# Supplementary Note: Stepwise Redesign of a Nanobody Against RecX

The target is Regulatory protein RecX from a bacterium, and the binder is a nanobody, numbered sequentially along the chain shown.

Target sequence: MSLDTGHDFEIAPGSVPAGLPAVGEVVPEPVLRALALAAERKQVARAVFAQLDRRLQPVARLRDRLQEQGYGDEAIADVLGQLAAKGIHSDRRYAEAFCRDRLLGRAVGRRYLVQKLREKRVDPGLAGEVAAEILDDDTEAELALAAAAARWARLRGANDQRALAKVVRFLIGRGFGPGVAQTAARRTRPAAAADS

Starting binder sequence: QVQLQESGGGLVQPGGSLRLSCAASGFTSDILYMRWYRQAPGEEREFVAFIFVGLGLTNYADSVKGRFTISRDNGKNTLYLQMNSLKPEDTAVYFCVARLFSGRKSWGQGTQVTVSS

This is the structural model for those sequences.
């Protein structure tokens, strides 16, 4: 067993742990393979945590990077599976953090969030689940109303059908569904000057 | 976990003003939006005002636009509802609600507002 501290670990003849062969014995191939895989899993785990210290990443990108570094698929799958099972990292956790970050900066609908998560190679079913948990129908409708109101204010009093179409297109471009966008734009449309 | 506590309710004459507060504690960085609802006896709960925390975008029920203002003090994790030009129909128990990014909602206990001559 060799440590990354620059020291080799040697097994002295009288200190061999139970279940390990003595110095000079032939190591059975299954035992050698198991020891090599366990060591590789530790290296993979170290590499994953180093990447995640910099930023959260989708599982597909982590896998690509680990494969580029020369790690075997079995060790990669085992480590990523363990992290997902323990809730330490998964595409769900990534997707949740992604949606939080986007919603802090911009009014967007579920379609936008799903589209962006798919671009990151998150499973479309999972992306839909996470986006819907964060933006349920009522929450998305309220966000669309607020975004529409802010957009109308930028049109400096215009309230005709051309302006309405602009607000609808804006909301659709932000990932709100066409029905949600039309309802929000119409309900927030500035009133004409009062006739009384 | 987020805990909410409302305060600032009371009895006021028509045309008067009140300021409701909703103090949030716990994991307040996980809050996506906050709302005020109100409920009069025998009525269903009615939306009053809404704020997205990160963006500061707000929306109001038509019945309170121009009279009520929702705001938030980021440093104290407190949501406010400034209620001006109060009318008898504003009489209700007012609740604040926080919705977390996880989808969970936390409700306050409510504070009574009574507008009467």
């Amino acid at each position: 067993m060799s440590l990354d501290t620059g020291h080799d670990f040697e097994i002295a003849p009288g200190s061999v742990p139970a279940g390990l062969p003595a110095v000079g014995e032939v190591v059975p191939e299954p035992v050698l393979r198991a020891l090599a895989l366990a060591a590789e899993r530790k290296q993979v785990a170290r590499a994953v945590f180093a990447q995640l210290d910099r930023r959260l990443q989708p599982v597909a990108r982590l896998r690509d990077r680990l494969q580029e570094q020369g790690y075997g698929d079995e060790a990669i799958a085992d480590v990523l599976g363990q992290l997902a099972a323990k809730g330490i990292h998964s595409d769900r956790r990534y997707a949740e953090a992604f949606c939080r970050d986007r919603l802090l900066g911009r009014a967007v609908g579920r379609r936008y969030l799903v589209q962006k998560l798919r671009e990151k190679r998150v499973d479309p079913g999972l992306a839909g689940e996470v986006a819907a948990e964060i933006l349920d129908d009522d929450t998305e409708a309220e966000l669309a109303l607020a975004a529409a109101a802010a957009r109308w204010a930028r049109l400096r009093g215009a309230n005709d059908q051309r302006a309405l179409a602009k607000v609808v297109r804006f909301l659709i471009g932000r990932g709100f569904g066409p029905g949600v966008a039309q309802t929000a734009a119409r309900r927030t449309r500035p009133a004409a000057a009062a006739d009384s | 976990q987020v805990q909410l506590q409302e305060s600032g309710g009371g009895l006021v004459q028509p045309g008067g003003s009140l300021r409701l507060s909703c103090a949030a504690s716990g994991f307040t960085s996980d809050i996506l939006y906050m709302r005020w609802y109100r409920q009069a006896p025998g009525e269903e709960r009615e939306f009053v005002a809404f704020i997205f925390v990160g963006l500061g975008l707000t929306n109001y029920a038509d019945s309170v636009k121009g009279r009520f203002t929702i705001s938030r003090d980021n440093g104290k994790n407190t949501l406010y509802l400034q209620m001006n030009s109060l009318k008898p129909e504003d009489t209700a128990v007012y609740f604040c609600v926080a919705r977390l990014f996880s989808g969970r909602k936390s409700w306050g206990q409510g504070t009574q507002v009574t507008v009467s001559s």

Every structure and every outcome below is computed: a structure prediction model's view of the interface, not a laboratory assay, decides whether a design counts as better or worse.

## 1. Arg35Lys, Phe52Trp and Leu57Val

The first design makes three swaps in the starting binder, which serves as the first incumbent. Arg35, in CDR1, lies against the target's Glu142 and forms a salt bridge with it. In CDR2, Phe52 rests on the target's Leu143 and Leu57 on its Ala146. Lys35 keeps the positive charge, Trp52 is a larger aromatic, and Val57 is a smaller hydrophobic residue.

When these three swaps go into the binder, predicted affinity for the target falls sharply, and the incumbent stays. The model no longer finds a placement it trusts, so no new contacts can be read. The smaller Val57 may fill its site less well, but the trio cannot be separated.

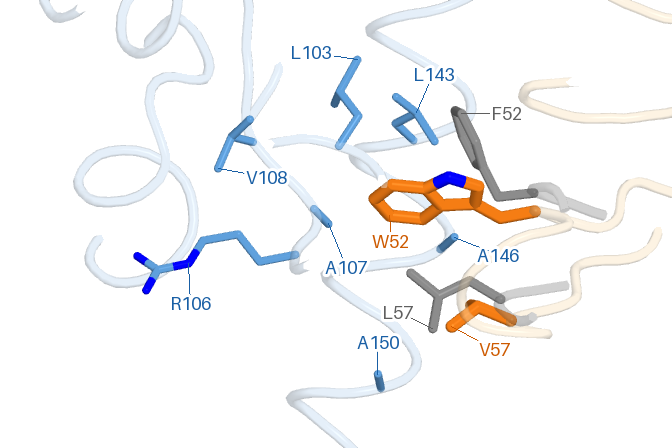
Close-up of Phe52Trp and Leu57Val, with the old side chains gray, the new ones orange, and target residues including Leu103, Leu143 and Ala146 blue. In every panel, a dashed line is a polar contact in that particular model; the text goes by what most predictions agree on, which may be fewer bonds.

## 2. Phe52Asp

This design changes only Phe52, the CDR2 residue that rests on the target's Leu143. The swap replaces a large aromatic ring with a short, negatively charged side chain.

In terms of binding, Phe52Asp is predicted to be a large step backward from the incumbent, which is kept. The binder has no reliable modelled position on the target, so the fate of the Leu143 contact is unknown. The likely reason is polarity: a charged carboxylate is a poor replacement for a ring that sits against leucine.

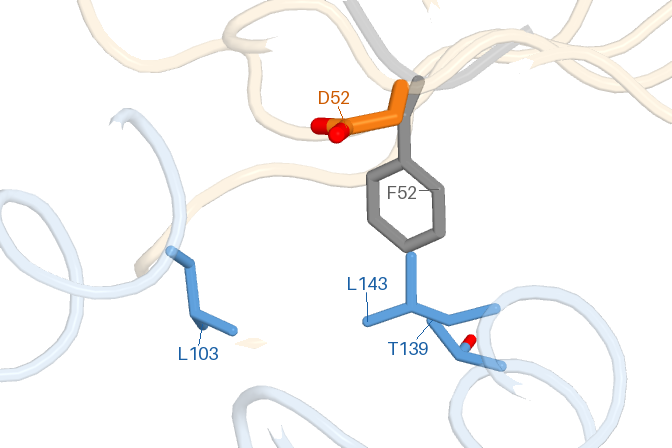
Close-up of Phe52Asp, with the target's Leu103, Thr139 and Leu143 drawn.

## 3. Phe52Asp, Asn59Asp and Phe101Ser

Phe52Asp returns here with two companions. Asn59, in CDR2, makes only light contact with the target's Glu142 and Leu145. Phe101, in CDR3, lies against the target's Arg100 and Leu103. The swaps put a negative charge at position 59 and a small polar side chain at position 101.

The triple variant, set against the incumbent, is predicted to be a much weaker binder of the target, and it is not carried forward. Its pose is too uncertain to supply contacts. Phe52Asp alone already gives a large predicted loss, so this result does not show what the other two swaps contribute. A second acidic residue near Glu142 could add repulsion, though that remains an inference.

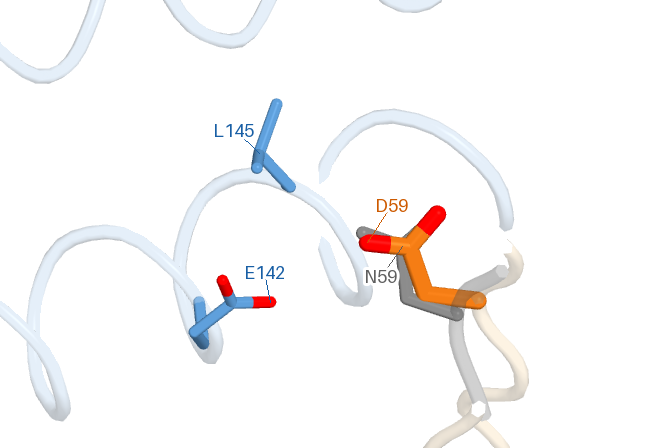
Close-up of Asn59Asp, laid onto the earlier design's pose, with the target's Glu142 and Leu145 drawn.

## 4. Phe101Leu

Now Phe101 is changed alone. Its aromatic ring in CDR3 covers the target's Arg100 and Leu103; leucine stays hydrophobic but is smaller and has no ring.

If the binder is given Phe101Leu, it will likely bind the target much worse, so the incumbent keeps its phenylalanine. No dependable set of contacts emerges for Leu101. Because the swap preserves hydrophobic character, the predicted loss suggests that the size or aromaticity of the ring matters beside Arg100 and Leu103.

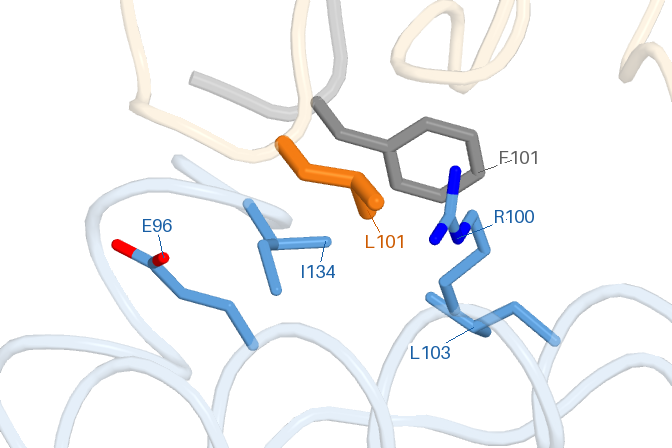
Close-up of Phe101Leu, with the target's Glu96, Arg100, Leu103 and Ile134 drawn.

## 5. Asp30Glu, Leu57Phe and Arg99His

This design alters all three CDRs. Asp30, in CDR1, forms a salt bridge with the target's Arg100. Leu57, in CDR2, rests on Ala146 of the target. Arg99, in CDR3, hydrogen-bonds to the target backbone at Glu133 and Ile134 and forms a salt bridge with Asp136. The swaps lengthen the acid, enlarge the hydrophobic residue and replace arginine with histidine.

The binder with these swaps should bind the target less avidly than the incumbent, according to the prediction, and the incumbent remains. The modelled pose shifts. Glu30 has no lasting target contact, Phe57 reaches Ala107 and Ala146, and His99 keeps only the hydrogen bond to the backbone of Ile134. Elsewhere, the binder's Arg35 gains a hydrogen bond to Thr139, and its Phe47 moves against Glu142. The lost salt bridges are a plausible cause, but the three swaps cannot be ranked.

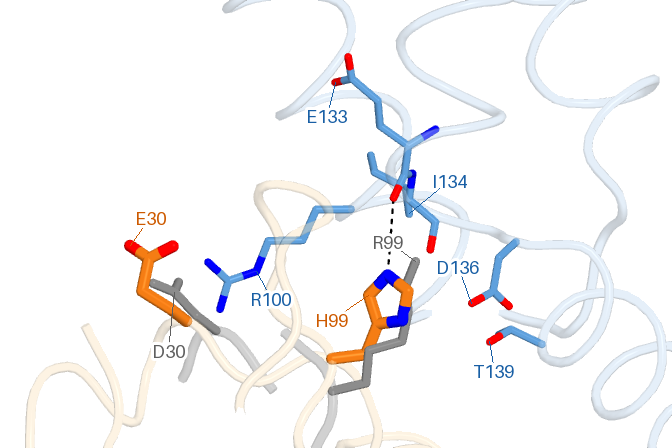
Close-up of Arg99His and Asp30Glu, with target residues including Arg100, Glu133, Ile134 and Asp136 drawn.

## 6. Thr58Ile

Thr58 sits in CDR2 at the margin of the contact area, where it just grazes the target's Ala146. The swap exchanges a small polar side chain for a bulkier, wholly hydrophobic one.

When you put Thr58Ile into the binder, predicted affinity for the target falls, and the incumbent is unchanged. The model gives no settled placement from which to read Ile58's surroundings. Thr58 contributes so little direct contact that the interface does not explain the result; the added bulk may be unwelcome, but this is only a possibility.

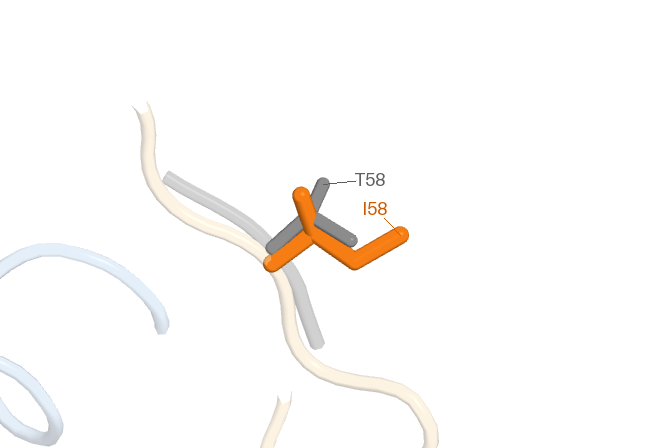
Close-up of Thr58Ile, with no target residue close enough to be drawn.

## 7. Leu57Met, Thr58Ser and Phe101Ser

Here Leu57, which rests on the target's Ala146, becomes a flexible methionine. Its neighbor Thr58, lightly touching the same alanine, becomes serine, a smaller residue that keeps the hydroxyl. In CDR3, Phe101 gives up its ring against Arg100 and Leu103 for serine.

In terms of binding, this combination is predicted to be a large step backward from the incumbent, which stays in place. None of the three new side chains has a trustworthy modelled environment. Loss of the large ring at position 101 is a reasonable suspect, since serine cannot cover the same hydrophobic surface, but the design does not isolate it.

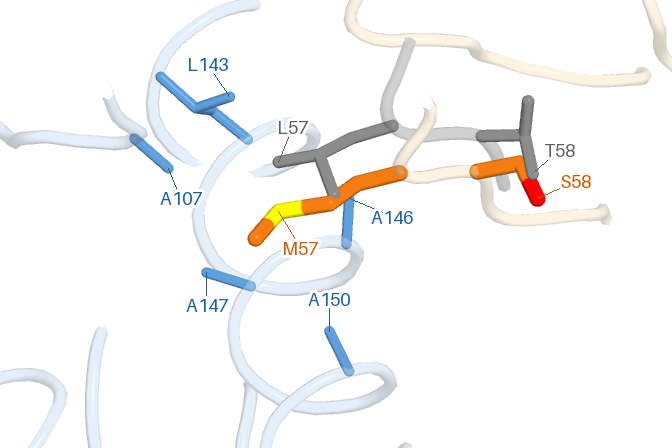
Close-up of Leu57Met and Thr58Ser, with target residues including Ala107, Leu143, Ala146 and Ala147 drawn.

## 8. Arg35Leu

This design replaces Arg35 in CDR1, the residue that lies against the target's Glu142 and pairs with its charge. Leucine is shorter, uncharged and hydrophobic, so it cannot form that salt bridge.

The Arg35Leu variant, set against the incumbent, is predicted to be a stronger binder of the target. It becomes the new incumbent, carrying Leu35 forward. Leu35 itself shows no lasting target contact, so the contacts do not explain the gain. One inference is that an uncharged side chain avoids the cost of partly burying arginine's charge.

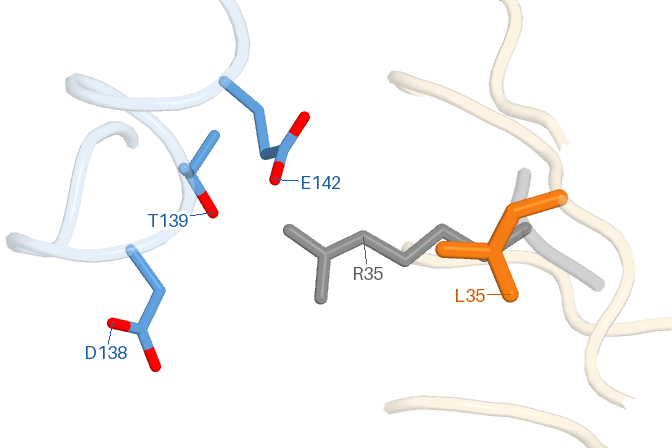
Close-up of Arg35Leu, with the target's Asp138, Thr139 and Glu142 drawn.

## 9. Leu32Asn

Leu32, in CDR1, makes slight contact with the target's Ile134 and Thr139. The swap substitutes a polar amide for its hydrophobic side chain.

If the binder is given Leu32Asn, it will likely bind the target much worse, and the incumbent retains Leu32. No confident arrangement is available for Asn32. The size of the predicted loss exceeds what such a light contact would suggest. Asparagine's polarity is probably a poor match for the neighborhood of Ile134, but that may not be the whole cause.

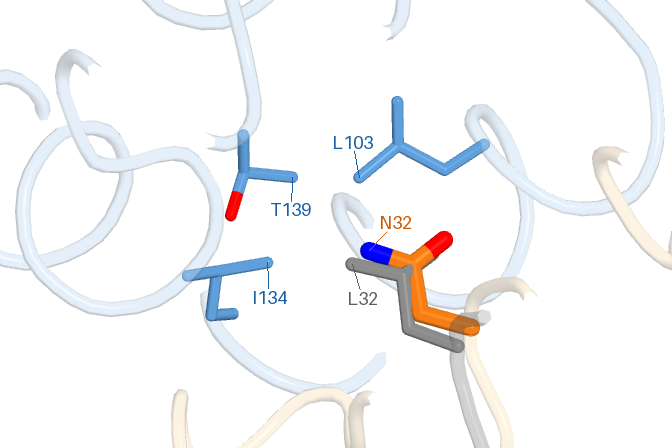
Close-up of Leu32Asn, with the target's Leu103, Ile134 and Thr139 drawn.

## 10. Leu32Asn, Tyr33Arg and Phe50Ile

Leu32Asn is joined by two further swaps. Tyr33, in CDR1, rests on the target's Thr139, while Phe50, in CDR2, lies against Glu142. The first becomes a long positively charged residue, the second a smaller hydrophobic residue without a ring.

The binder with these three swaps should bind the target far less avidly than the incumbent, as modelled, and none is carried forward. The prediction offers no firm pose for the new residues. Leu32Asn is already strongly unfavorable alone, so the polar change there may be enough; the separate effects of Arg33 and Ile50 remain unknown.

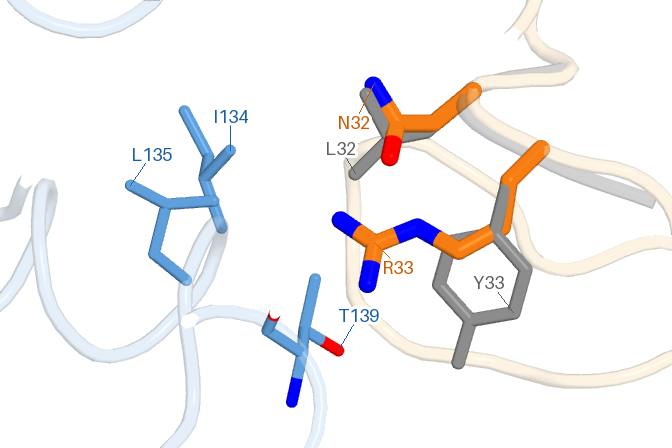
Close-up of Tyr33Arg and Leu32Asn, laid onto the earlier design's pose, with the target's Ile134, Leu135 and Thr139 drawn.

## 11. Phe50Tyr, Leu57Ile and Phe101Gln

In CDR2, Phe50 against the target's Glu142 gains a hydroxyl as tyrosine, and Leu57 against Ala146 becomes its branched relative isoleucine. In CDR3, Phe101 loses its aromatic ring above Arg100 and Leu103 and becomes a polar glutamine.

When you put these swaps into the binder, predicted affinity for the target falls steeply; the incumbent stands. The model cannot place the variant with confidence. Glutamine is a weak substitute for an aromatic residue beside Leu103, which may contribute, but neither CDR2 swap can be cleared or blamed.

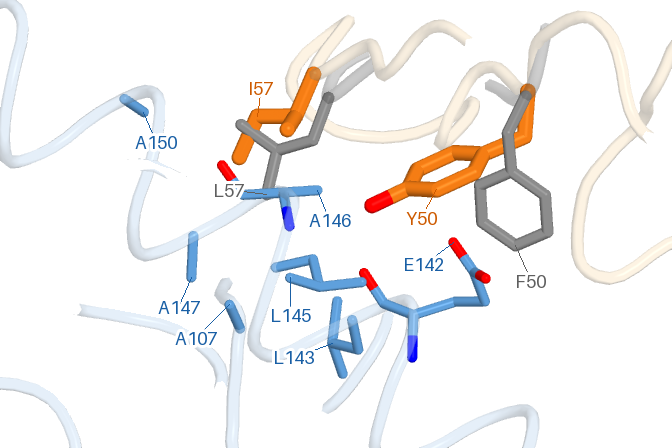
Close-up of Leu57Ile and Phe50Tyr, laid onto the earlier design's pose, with target residues including Glu142, Leu143, Ala146 and Ala147 drawn.

## 12. Phe50His, Phe101Tyr and Gly103Lys

Phe50 again starts against the target's Glu142, and Phe101 against Arg100 and Leu103. Gly103, in CDR3, has only a faint contact with Glu133. The swaps introduce histidine, tyrosine and a positively charged lysine, respectively.

In terms of binding, this trio is predicted to be neither a gain nor a loss relative to the incumbent, which is retained. His50 still lies against Glu142. Tyr101 keeps Arg100 but exchanges Leu103 for Ile134, and Lys103 now meets Asp136. The preserved aromatic character at position 101 may help maintain binding, although compensating effects among the swaps are possible.

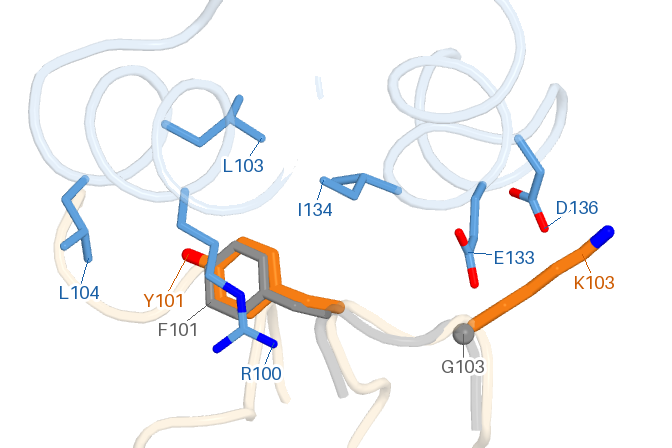
Close-up of Phe101Tyr and Gly103Lys, with target residues including Arg100, Leu103, Ile134 and Asp136 drawn.

## 13. Asp30Glu, Tyr33Val and Gly54Ala

This design lengthens Asp30, the CDR1 acid paired with the target's Arg100. It also replaces Tyr33, which rests on Thr139, with the smaller valine, and adds a methyl group at Gly54, a CDR2 residue in slight contact with Leu104.

The triple variant, set against the incumbent, is predicted to be a much stronger binder of the target. All three swaps enter the new incumbent. Glu30 keeps the salt bridge, Val33 still meets Thr139, and Ala54 now rests on Leu104. The binder's Leu32 and Phe52 both gain contact with Leu103, and Phe50 gains Leu143, while Leu55 loses Ala107. Added hydrophobic contact is a likely reason, but no single swap can claim the gain.

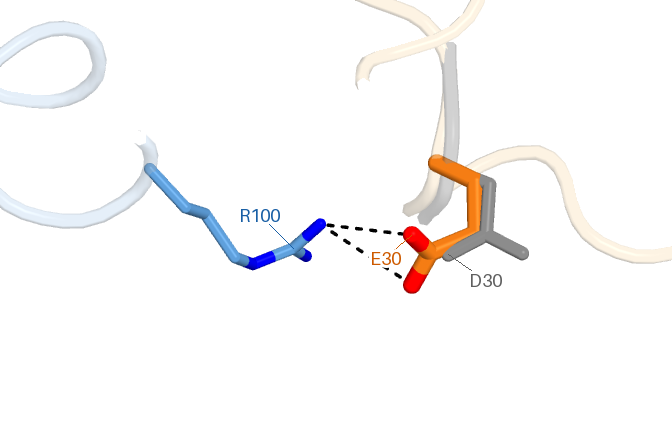
Close-up of Asp30Glu, with the target's Arg100 drawn.

## 14. Leu57Arg

Leu57, in CDR2, occupies an alanine-rich part of the target and touches Ala146. This single swap puts a long, positively charged side chain there.

If the binder is given Leu57Arg, it will likely bind the target much worse, so Leu57 remains in the incumbent. Arg57's contacts cannot be read from the uncertain pose. The likely explanation is polarity: arginine's charge gains little from a surface lined with alanine side chains.

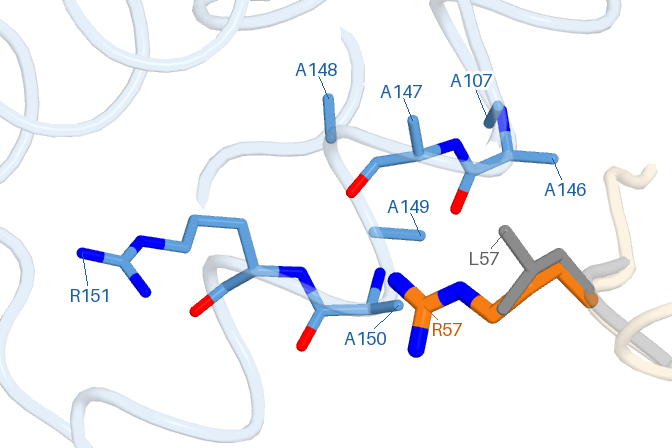
Close-up of Leu57Arg, laid onto the earlier design's pose, with target residues including Ala107, Ala146, Ala147 and Ala150 drawn.

## 15. Leu35Tyr, Thr58Ser and Lys105Gln

Leu35 has no lasting target contact in the incumbent. Thr58 lightly touches the target's Ala146 and Ala149, and Lys105, in CDR3, makes a marginal contact with Asp136. The swaps introduce an aromatic residue with a hydroxyl, a smaller hydroxyl residue and an uncharged amide.

The binder with these swaps should bind the target more avidly than the incumbent, by the model's estimate, and all three are carried forward. Tyr35 lies against Glu142 and hydrogen-bonds to it. Ser58 retains a slight touch on Ala146, while Gln105 has no lasting contact. Phe52 now meets Thr139 and Glu142 but leaves Leu103; Leu55 regains Ala107, while Leu32 loses Leu103 and Phe50 loses Leu143. Tyr35's new contacts may contribute, but the swaps were not separated.

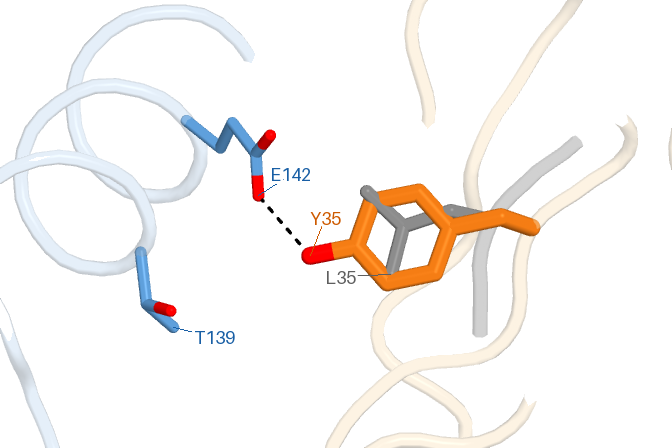
Close-up of Leu35Tyr, with the target's Thr139 and Glu142 drawn.

## 16. Phe101Tyr

In this incumbent, Phe101 lies against the target's Arg100, Leu103 and Leu104. The swap retains the aromatic ring and adds a hydroxyl.

When you put Phe101Tyr into the binder, predicted affinity for the target holds about level, and the incumbent keeps phenylalanine. Tyr101 still covers Arg100 and Leu103 but no longer meets Leu104. The retained ring probably accounts for the tolerance.

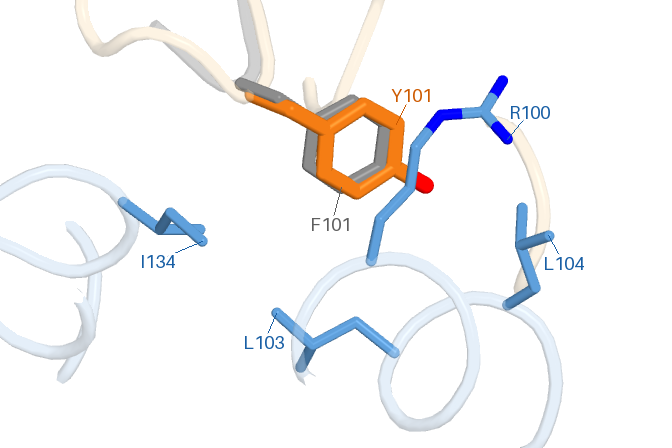
Close-up of Phe101Tyr, with the target's Arg100, Leu103, Leu104 and Ile134 drawn.

## 17. Phe52Leu

Phe52 now spans the target's Thr139, Glu142 and Leu143 from CDR2. Leucine preserves its hydrophobic nature but removes the ring and reduces its size.

In terms of binding, Phe52Leu is predicted to be a step backward from the incumbent, which is retained. Leu52 keeps Leu143 and gains Ala146, but loses Thr139 and Glu142; nearby, the binder's Leu57 also gains Ala146. The smaller side chain probably covers the site less fully.

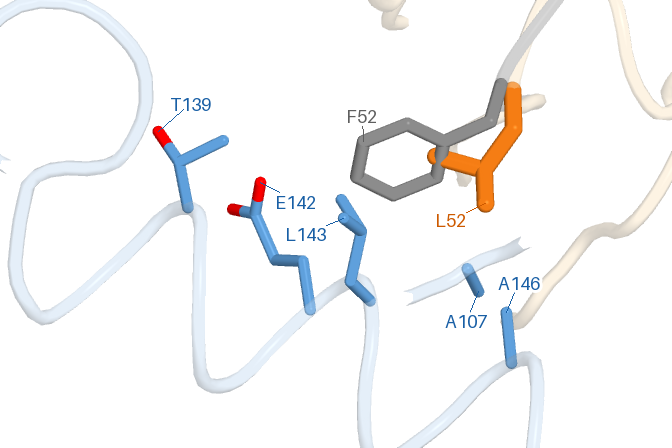
Close-up of Phe52Leu, with target residues including Thr139, Glu142, Leu143 and Ala146 drawn.

## The final design

The best design overall is the one with Leu35Tyr, Thr58Ser and Lys105Gln added to the earlier gains. Relative to the start, it carries Asp30Glu, Tyr33Val, Arg35Tyr, Gly54Ala, Thr58Ser and Lys105Gln, and it is predicted to bind far better.

Final binder sequence: QVQLQESGGGLVQPGGSLRLSCAASGFTSEILVMYWYRQAPGEEREFVAFIFVALGLSNYADSVKGRFTISRDNGKNTLYLQMNSLKPEDTAVYFCVARLFSGRQSWGQGTQVTVSS

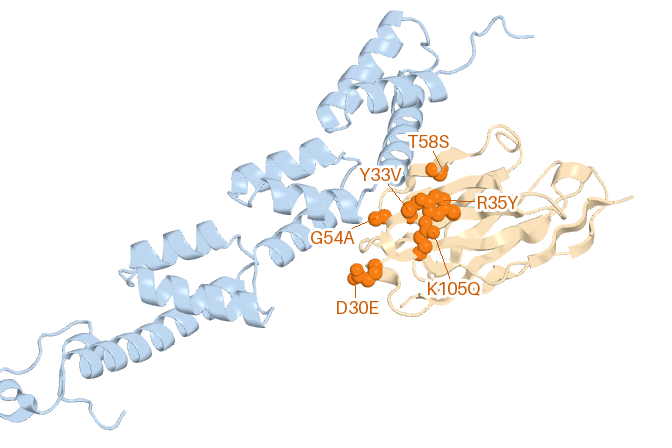
The whole final complex, with the target pale blue, the binder pale orange, and the side chains that differ from the start shown as orange spheres.

## What this target wants from a binder

The predictions favor large aromatic side chains at binder positions 52 and 101. Phe52 serves the target's Thr139, Glu142 and Leu143; aspartate and leucine each weaken predicted binding there. Position 101 faces Arg100, Leu103 and Leu104, where phenylalanine and tyrosine perform alike but leucine fails. Simply being hydrophobic is not enough at either site.

Leu57 suits the alanine-rich surface around Ala146 and Ala147. Arginine is clearly unfavorable; valine, methionine, isoleucine and phenylalanine appear only in losing combinations, so their own effects are unsettled. Leu32 also deserves to stay, since asparagine alone is strongly disfavored.

At position 35, the predictions favor leucine over arginine, despite the lost salt bridge with Glu142. Tyrosine belongs to a further improvement and contacts Glu142 directly, though its share is unproven. An acid at position 30 can pair with Arg100, and Arg99 can engage Asp136 and the backbone of Glu133 and Ile134. Glutamate at 30 appears in both a losing and a winning group, however, and histidine at 99 was never tested alone.

Small residues look suitable at the edges: Ala54 against Leu104, and threonine or serine at 58, where isoleucine is disfavored. The main things to avoid are charge against the leucine and alanine surfaces, and loss of the aromatic rings at 52 and 101.